The target is a Nudix hydrolase domain-containing protein from Actinomycetes. Its binding site is built mostly from strands and loops, and mixes aromatic side chains with arginines and a few acidic residues.

Target sequence: MSDAPPAHHPRQPGDGWVECACGRRHWGLHGAAGLLLVRRDADGTPLAVVLQHRALWSDQGGTWGVPGGARMPGESPEHAALREAEEEAGIDRVSVRLRESRVLQHDDWSYTTVIADEVGPVQPTVTDAESVELRWVPVDEVAALPLLPAFAAAWPHLRERLVGLGHG

The binder is an 88-residue minibinder that meets this site with a long loop and its third helix.

Starting sequence: NIIRMLEEMLRMLQEMLRMVEEFLRENFEDDDGLGHPPFVNPLENDDEDEENLTPNEREVRIRSLFNWIRYLLQKMIAEVQEMLRALQ

Predicted starting complex, target first:
Amino acid sequence: MSDAPPAHHPRQPGDGWVECACGRRHWGLHGAAGLLLVRRDADGTPLAVVLQHRALWSDQGGTWGVPGGARMPGESPEHAALREAEEEAGIDRVSVRLRESRVLQHDDWSYTTVIADEVGPVQPTVTDAESVELRWVPVDEVAALPLLPAFAAAWPHLRERLVGLGHG
Amino acid sequence: NIIRMLEEMLRMLQEMLRMVEEFLRENFEDDDGLGHPPFVNPLENDDEDEENLTPNEREVRIRSLFNWIRYLLQKMIAEVQEMLRALQ
Repeated sequence: MSDAPPAHHPRQPGDGWVECACGRRHWGLHGAAGLLLVRRDADGTPLAVVLQHRALWSDQGGTWGVPGGARMPGESPEHAALREAEEEAGIDRVSVRLRESRVLQHDDWSYTTVIADEVGPVQPTVTDAESVELRWVPVDEVAALPLLPAFAAAWPHLRERLVGLGHG
Repeated sequence: NIIRMLEEMLRMLQEMLRMVEEFLRENFEDDDGLGHPPFVNPLENDDEDEENLTPNEREVRIRSLFNWIRYLLQKMIAEVQEMLRALQ
């Protein structure tokens, strides 16, 4: 393991803090989005989801969550989730099908979890220094990981949605 | 003896870690991480002097520095703990 800090992360449109009336600050001038990609069995039962293990030196380092990030100006949350998943995890958007989005709305900022099905083979990969690992995590094992707190809070509801959607 | 020296080193590293975590909490507690704030190499010279950084850029740099220090402390603590396990 290298003891030197990783190279500079490039600035992108939409990067910046939003001062929210909720009393907190959120990253992403236009909100943020992430992709919850699910692999299902033949009956439509959720088997696993793709999670990112954040680099230990990042914000909330060492936690697990979905790949995602700040939206660009004028970018839909669905497009941002797909773009970030491709950039961070090497997930090809032709291999996934979007199903439903869940919005966590704060007064002046929002986070969108975009639920998608695997419809072609996806092998997520580490694409930059901000991830330790990308993995298909069995749905029964997700809650046992050190999850990003906001994702941990959302996971029970998200899991219920994965089950309820089935094959669609 | 060597075990006592390592135990004292561990206590010192753990105290330093608590101080860094307190600094991060007091100064950057308002972030839930969902937007993936970027990491900026705090040791890399990008040729701009610090006088030209915006407040946002300066904040990201300071936050990255303390997150990196936290990471190094956690790594050193794990290494000392492994040494203690190997000796006992």

All structures and binding outcomes here are computer predictions, and none has been measured. Each mutant carries substitutions in the binder and is compared with the parent, meaning the best design so far.

### Mutant 1: positions 34 and 43

Leucine 34 to phenylalanine and leucine 43 to phenylalanine enlarge two loop residues. Leu34 rests against target Trp109, Tyr111, Leu148 and Ala150, and Leu43 against target Pro5.

The pair is predicted to be harmless but brings no gain, so the parent stays. Phe34 trades target Trp109 and Leu148 for Leu104 and Phe151, while Phe43 keeps the Pro5 contact. The hydrophobic patch seems to accept a ring, though nearby hydrogen bonds to target Arg54 and Gly68 disappear.

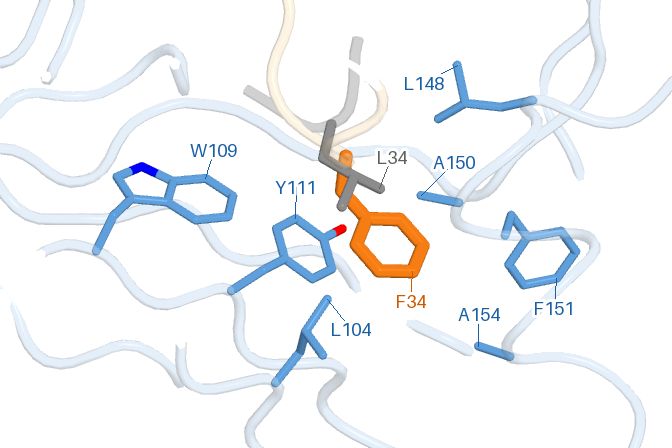
Leucine 34 to phenylalanine, with the old side chain gray, the new one orange and target residues, including Trp109, Tyr111 and Phe151, blue. The close-ups each come from a single predicted structure, whose polar contacts are dashed; the discussion ignores those that don't recur across predictions.

### Mutant 2: positions 40 and 57

Valine 40 to isoleucine alters a loop contact with target His8, and glutamate 57 to glutamine neutralizes a helix 3 residue that pairs with target Arg11.

Affinity is expected to stay about level, and neither is kept. Ile40 still touches His8, and Gln57 lies against Arg11 without a salt bridge, suggesting that this particular bridge adds little.

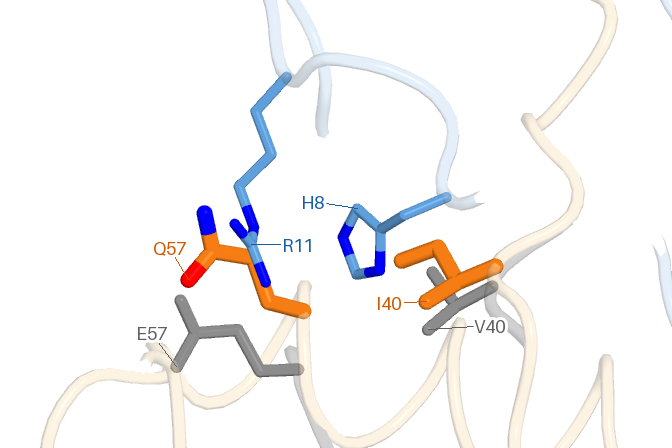
Valine 40 to isoleucine and glutamate 57 to glutamine, with target His8 and Arg11.

### Mutant 3: positions 32 and 34

Leucine 34 to phenylalanine returns at the hydrophobic patch, now with aspartate 32 to glutamate. Loop residue Asp32 only grazes target Arg24, His26, Gln60 and Leu148.

The combination is predicted to be harmless, and the parent stands. The longer Glu32 reaches target Arg24, while Phe34 repeats its earlier exchange of contacts. The same hydrogen bonds vanish, which points to the ring as their cause of loss.

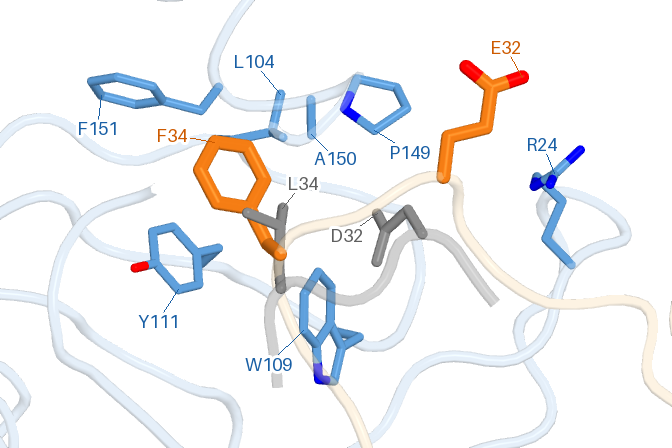
Leucine 34 to phenylalanine and aspartate 32 to glutamate, near target Arg24, Tyr111 and Phe151.

### Mutant 4: positions 33 and 41

The loop takes glycine 33 to phenylalanine and asparagine 41 to phenylalanine. The Gly33 backbone hydrogen-bonds to target Arg54, while Asn41 touches target Pro5 and bonds to the Pro6 backbone.

Predicted affinity hardly moves, so both are dropped. Phe33 keeps the backbone bond and adds contact with target Trp17, Asp59 and Gln60, but Phe41 finds no lasting partner. Gains and losses may cancel.

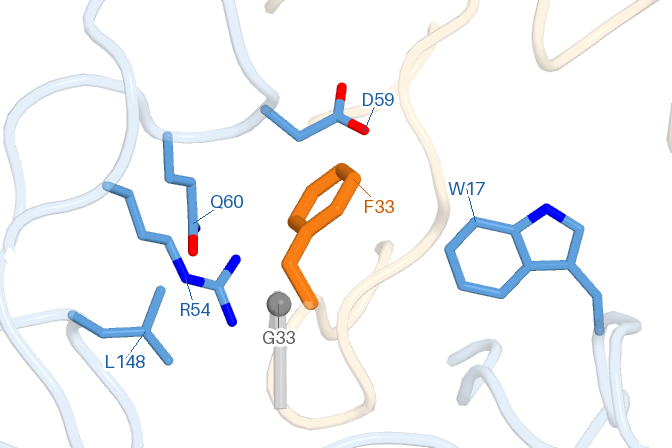
Glycine 33 to phenylalanine, beside target Trp17, Arg54, Asp59 and Gln60.

### Mutant 5: positions 29 and 30

Glutamate 29 to proline comes with aspartate 30 to asparagine, both in the loop. Glu29 skims target Arg24, and Asp30 holds target Arg25 through a salt bridge and a backbone hydrogen bond.

These substitutions are predicted to be harmless, without displacing the parent. Pro29 has no stable contact. Asn30 retains the backbone bond and adds a hydrogen bond to target Gly23, perhaps offsetting the lost charge pair.

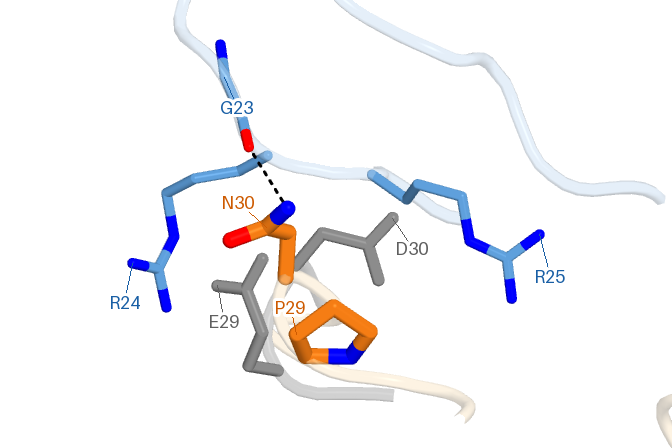
Aspartate 30 to asparagine and glutamate 29 to proline, along target Gly23, Arg24 and Arg25.

### Mutant 6: positions 39 and 72

Phenylalanine 39 to leucine shrinks a loop residue lying on target Pro5, Pro6 and Trp57. Leucine 72 to asparagine changes a helix 3 position with no persistent target contact.

No real change in affinity is expected, and the parent remains. Leu39 touches target Trp57 and Ser58, so a smaller hydrophobic group apparently suffices in this pose.

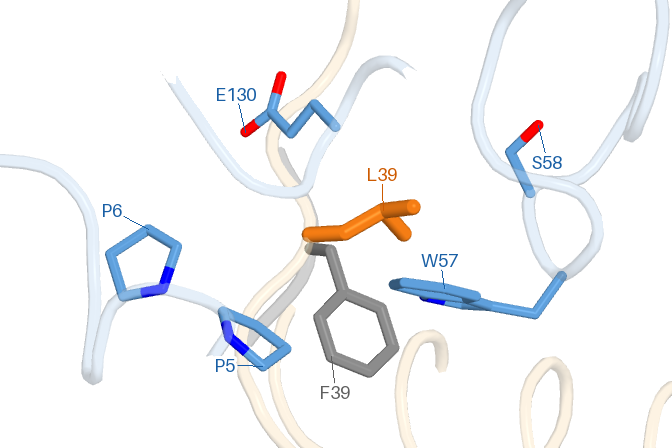
Phenylalanine 39 to leucine, with target Pro5, Pro6, Trp57 and Ser58.

### Mutant 7: positions 29 and 56

Glutamate 29 to proline is now paired with asparagine 56 to glutamate in helix 3. The old residues only brush target Arg24 and Trp17, respectively.

This mutant is expected to enhance affinity greatly and becomes the parent. Glu56 forms a salt bridge with target Arg11, and Pro29 leans on target Arg25. The pose shifts, moving binder Phe39 off target Pro5 and Pro6 and onto Ala55, Ser58 and Ala129. Since Pro29 brought no gain in mutant 5, the new charge is the likelier driver, although neither substitution is tested alone.

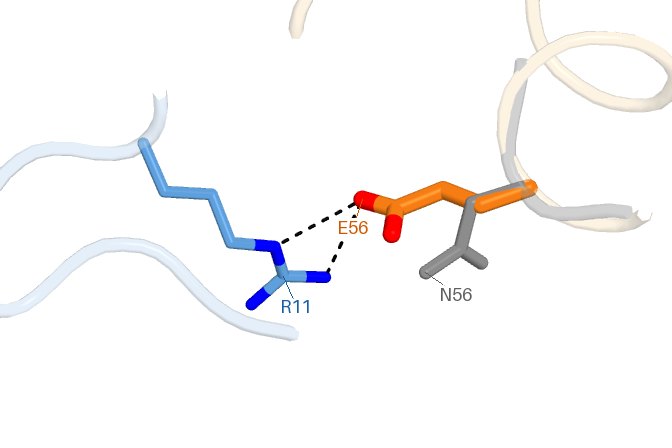
Asparagine 56 to glutamate near target Arg11, with the old binder overlaid on the new pose.

### Mutant 8: positions 46 and 56

Aspartate 46 to asparagine and glutamate 56 to glutamine each turn an acid into an amide. Loop residue Asp46 has no regular target partner, whereas Glu56 pairs with target Arg11.

The result is predicted to be very harmful and is discarded. Asn46 stays free, Gln56 scarcely reaches Arg11, and the pose shifts, returning binder Phe39 to target Pro5. This near reversal of mutant 7 suggests that the salt bridge helps set the parent's pose.

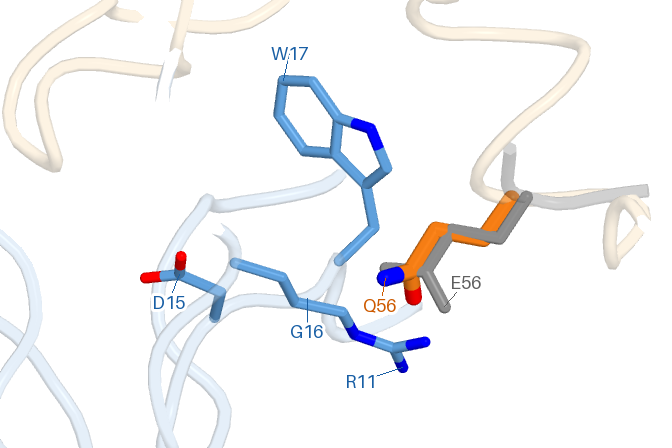
Glutamate 56 to glutamine near target Arg11, Gly16 and Trp17, with the old binder overlaid on the new pose.

### Mutant 9: positions 63 and 67

Helix 3 receives arginine 63 to leucine and asparagine 67 to lysine. Arg63 forms a salt bridge with target Asp59 while sitting near target Arg25. Asn67 touches target Trp57 and hydrogen-bonds to Asp59 and the Ser58 backbone.

Together they are expected to reduce affinity sharply, so the parent stays. Lys67 takes over the bridge to Asp59 but lacks the Ser58 bond, and Leu63 makes almost no contact. Moving the positive charge one helical turn apparently cannot replace the original polar network.

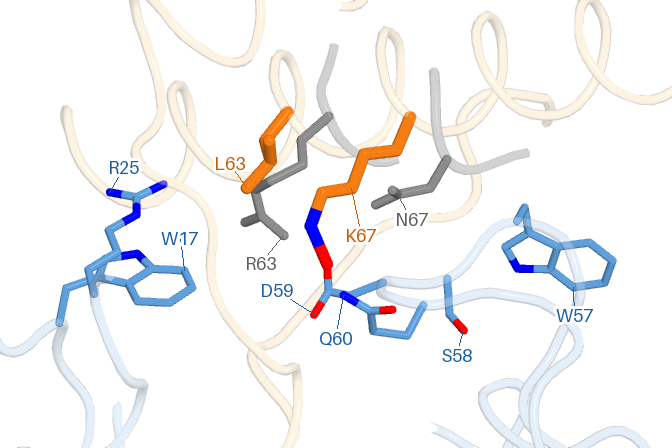
Arginine 63 to leucine and asparagine 67 to lysine, around target Arg25, Ser58 and Asp59.

### Mutant 10: positions 38 and 67

Proline 38 to glutamate changes a loop residue resting on target Trp27. Asparagine 67 to tryptophan replaces the helix residue that engages target Trp57, Ser58 and Asp59.

The pair is predicted to be helpful, and both enter the parent. Glu38 keeps the Trp27 contact and forms a salt bridge with target Arg11, which binder Glu56 gives up. Trp67 spreads over target Ser58, Asp59 and Gln60 and still hydrogen-bonds to Asp59. An indole offers both a broad surface and a donor, which may suit this loop, but either substitution could contribute.

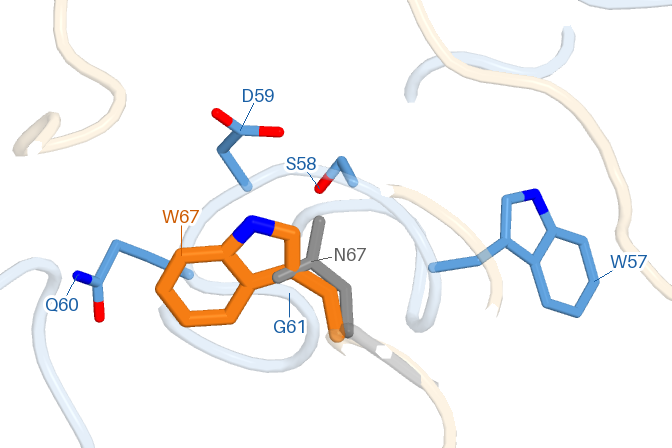
Asparagine 67 to tryptophan, against the target loop from Trp57 to Gly61.

### Mutant 11: positions 30 and 38

Aspartate 30 to asparagine accompanies the reversion of glutamate 38 to proline. In this parent, Asp30 only grazes target Arg24 and Arg25, while Glu38 contacts target Arg11 and Trp27.

The changes are predicted to be harmless and are not adopted. Pro38 loses the salt bridge, but Asn30 hydrogen-bonds to target Arg25 and Asp59. Either the bridge is dispensable or these bonds compensate.

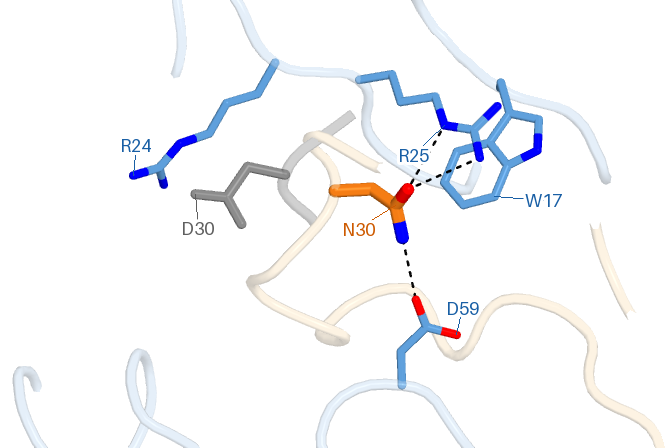
Aspartate 30 to asparagine, among target Trp17, Arg24, Arg25 and Asp59.

### Mutant 12: positions 37 and 40

Proline 37 to tryptophan and valine 40 to histidine put aromatic rings in the loop. Pro37 nestles against target Trp17, Trp27 and Asp59, and Val40 touches target His8.

This is predicted to be very harmful and is rejected. No reliable pose emerges, so contacts cannot explain the loss. Possibly the compact proline shapes the loop for a space that tryptophan cannot fit, though His40 may share the blame.

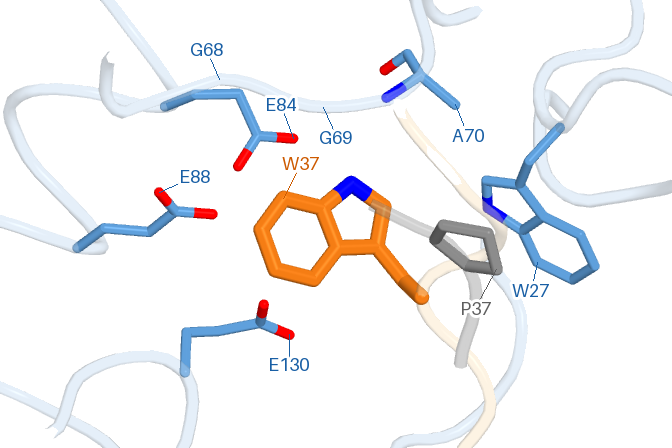
Proline 37 to tryptophan, overlaid on the parent's pose near target Trp27, Gly69 and Glu88.

### Mutant 13: positions 31 and 67

Aspartate 31 to asparagine is combined with tryptophan 67 to asparagine. Loop residue Asp31 lightly touches target Arg25, His26 and Trp27, while Trp67 covers target Ser58 through Gln60.

Expected affinity is about the same, and the parent keeps Trp67. Asn67 regains its bond to the Ser58 backbone, and Asn31 hydrogen-bonds to target Asp59 and Gln60. Tryptophan thus seems replaceable, at least when another residue engages that target loop.

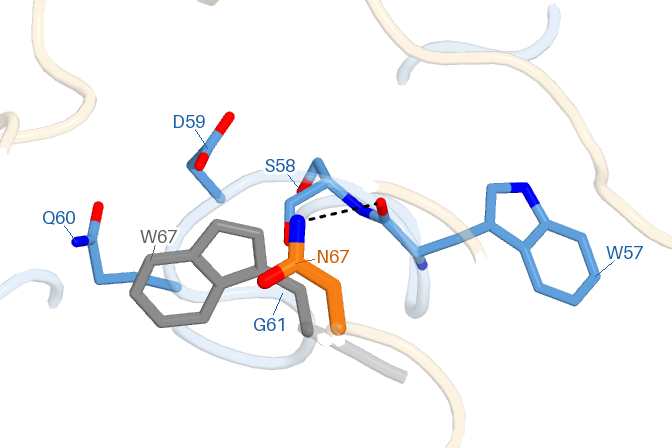
Tryptophan 67 to asparagine, beside target Trp57, Ser58, Asp59 and Gln60.

### Mutant 14: positions 36 and 41

The loop substitutions are histidine 36 to serine and asparagine 41 to arginine. His36 lies along target Pro67 to Gly69 and hydrogen-bonds to Arg54 and the Val66 and Gly68 backbones. Asn41 touches target Trp57.

They are expected to reduce affinity severely, and neither is kept. The binder cannot be placed with confidence, leaving the cause uncertain. Position 41 tolerated phenylalanine earlier, so a plausible guess is that serine is too small to fill the histidine's place.

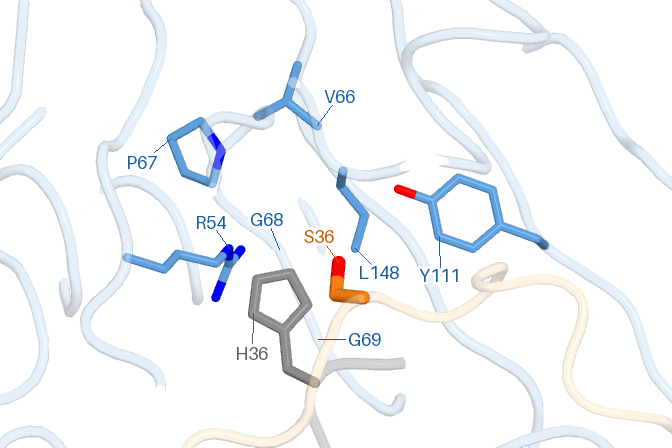
Histidine 36 to serine, with target Arg54 and Val66 through Gly69.

### Mutant 15: positions 28 and 70

Phenylalanine 28 to serine in the loop joins arginine 70 to glutamate in helix 3. The old residues make only glancing contact with target Arg25 and Gln60, respectively.

The mutant is predicted to be strongly harmful and is set aside. Neither new residue holds the target, and salt bridges elsewhere break, from binder Glu59 to target Arg25 and from binder Arg63 to target Asp59. The effect may be indirect, through altered charge balance or lost support for the loop.

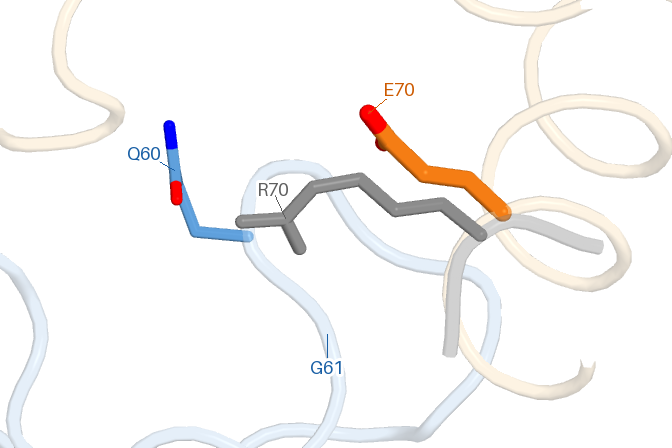
Arginine 70 to glutamate, near target Gln60 and Gly61.

### Mutant 16: positions 36 and 75

Histidine 36 to tyrosine comes with lysine 75 to glutamine. His36 bonds to target Arg54, Val66 and Gly68, while Lys75 in helix 3 has no lasting contact in this parent.

The pair is expected to enhance affinity and is carried forward. Tyr36 lies against target Arg54, Ser58 and Glu130 and hydrogen-bonds to the Ala55 and Glu130 backbones. Gln75 stays off the target, so tyrosine's longer reach and hydroxyl are the likelier explanation, though this is not isolated.

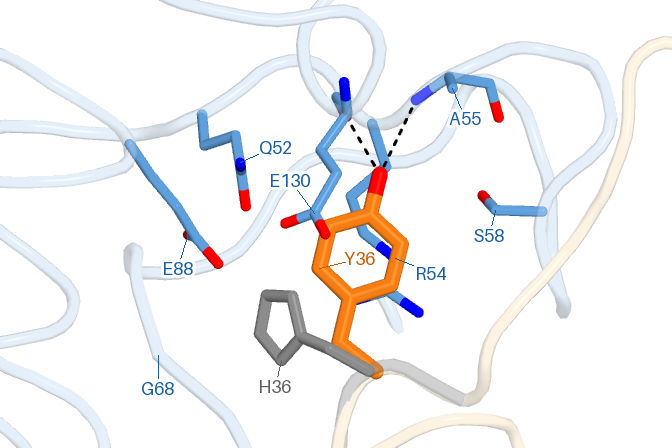
Histidine 36 to tyrosine, among target Arg54, Ala55, Ser58 and Glu130.

### The resulting design and what the target favors

Mutant 16 is the best design overall, with predicted binding far better than at the start. It carries Pro29, Tyr36, Glu38, Glu56, Trp67 and Gln75.

Final sequence: NIIRMLEEMLRMLQEMLRMVEEFLRENFPDDDGLGYPEFVNPLENDDEDEENLTPEEREVRIRSLFWWIRYLLQQMIAEVQEMLRALQ

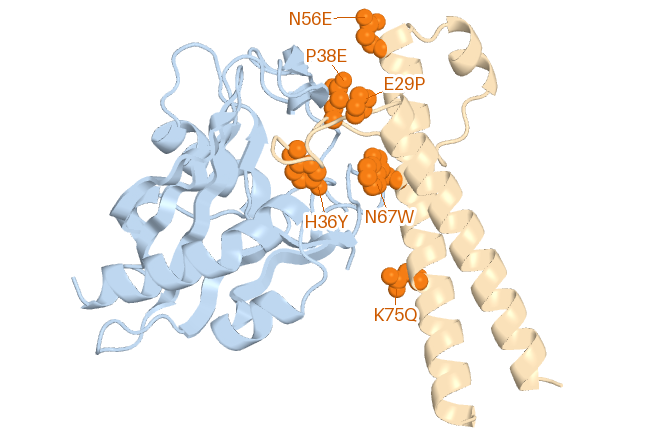
The final complex, with the target pale blue, the binder pale orange and side chains that differ from the start as orange spheres.

In the binder's loop, the predictions favor a hydrophobic residue at 34 against target Tyr111 and Ala150, a hydrogen-bonding aromatic at 36 beside target Arg54, and proline at 37 against target Trp17 and Trp27. A hydrophobic group at 39 meets target Trp57, while the loop's backbone bonds to target Arg25, Arg54 and Ala70. An acid within reach of target Arg11, at binder position 56 or 38, accompanies two of the gains, although the bridge from 38 appears replaceable.

On helix 3, they favor binder Glu59 opposite target Arg25, binder Arg63 opposite target Asp59, and a neutral hydrogen-bond donor at 67, either tryptophan or asparagine. Binder Trp68 and Tyr71 add aromatic cover around target Leu56.

The predictions argue against a small residue at 36, a bulky one at 37, neutralizing Glu56 while it holds target Arg11, and moving the positive charge from 63 to 67. They also disfavor serine at 28 together with glutamate at 70, despite how little those positions touch the target. Each warning rests on paired substitutions, so the blame on any single residue remains an inference.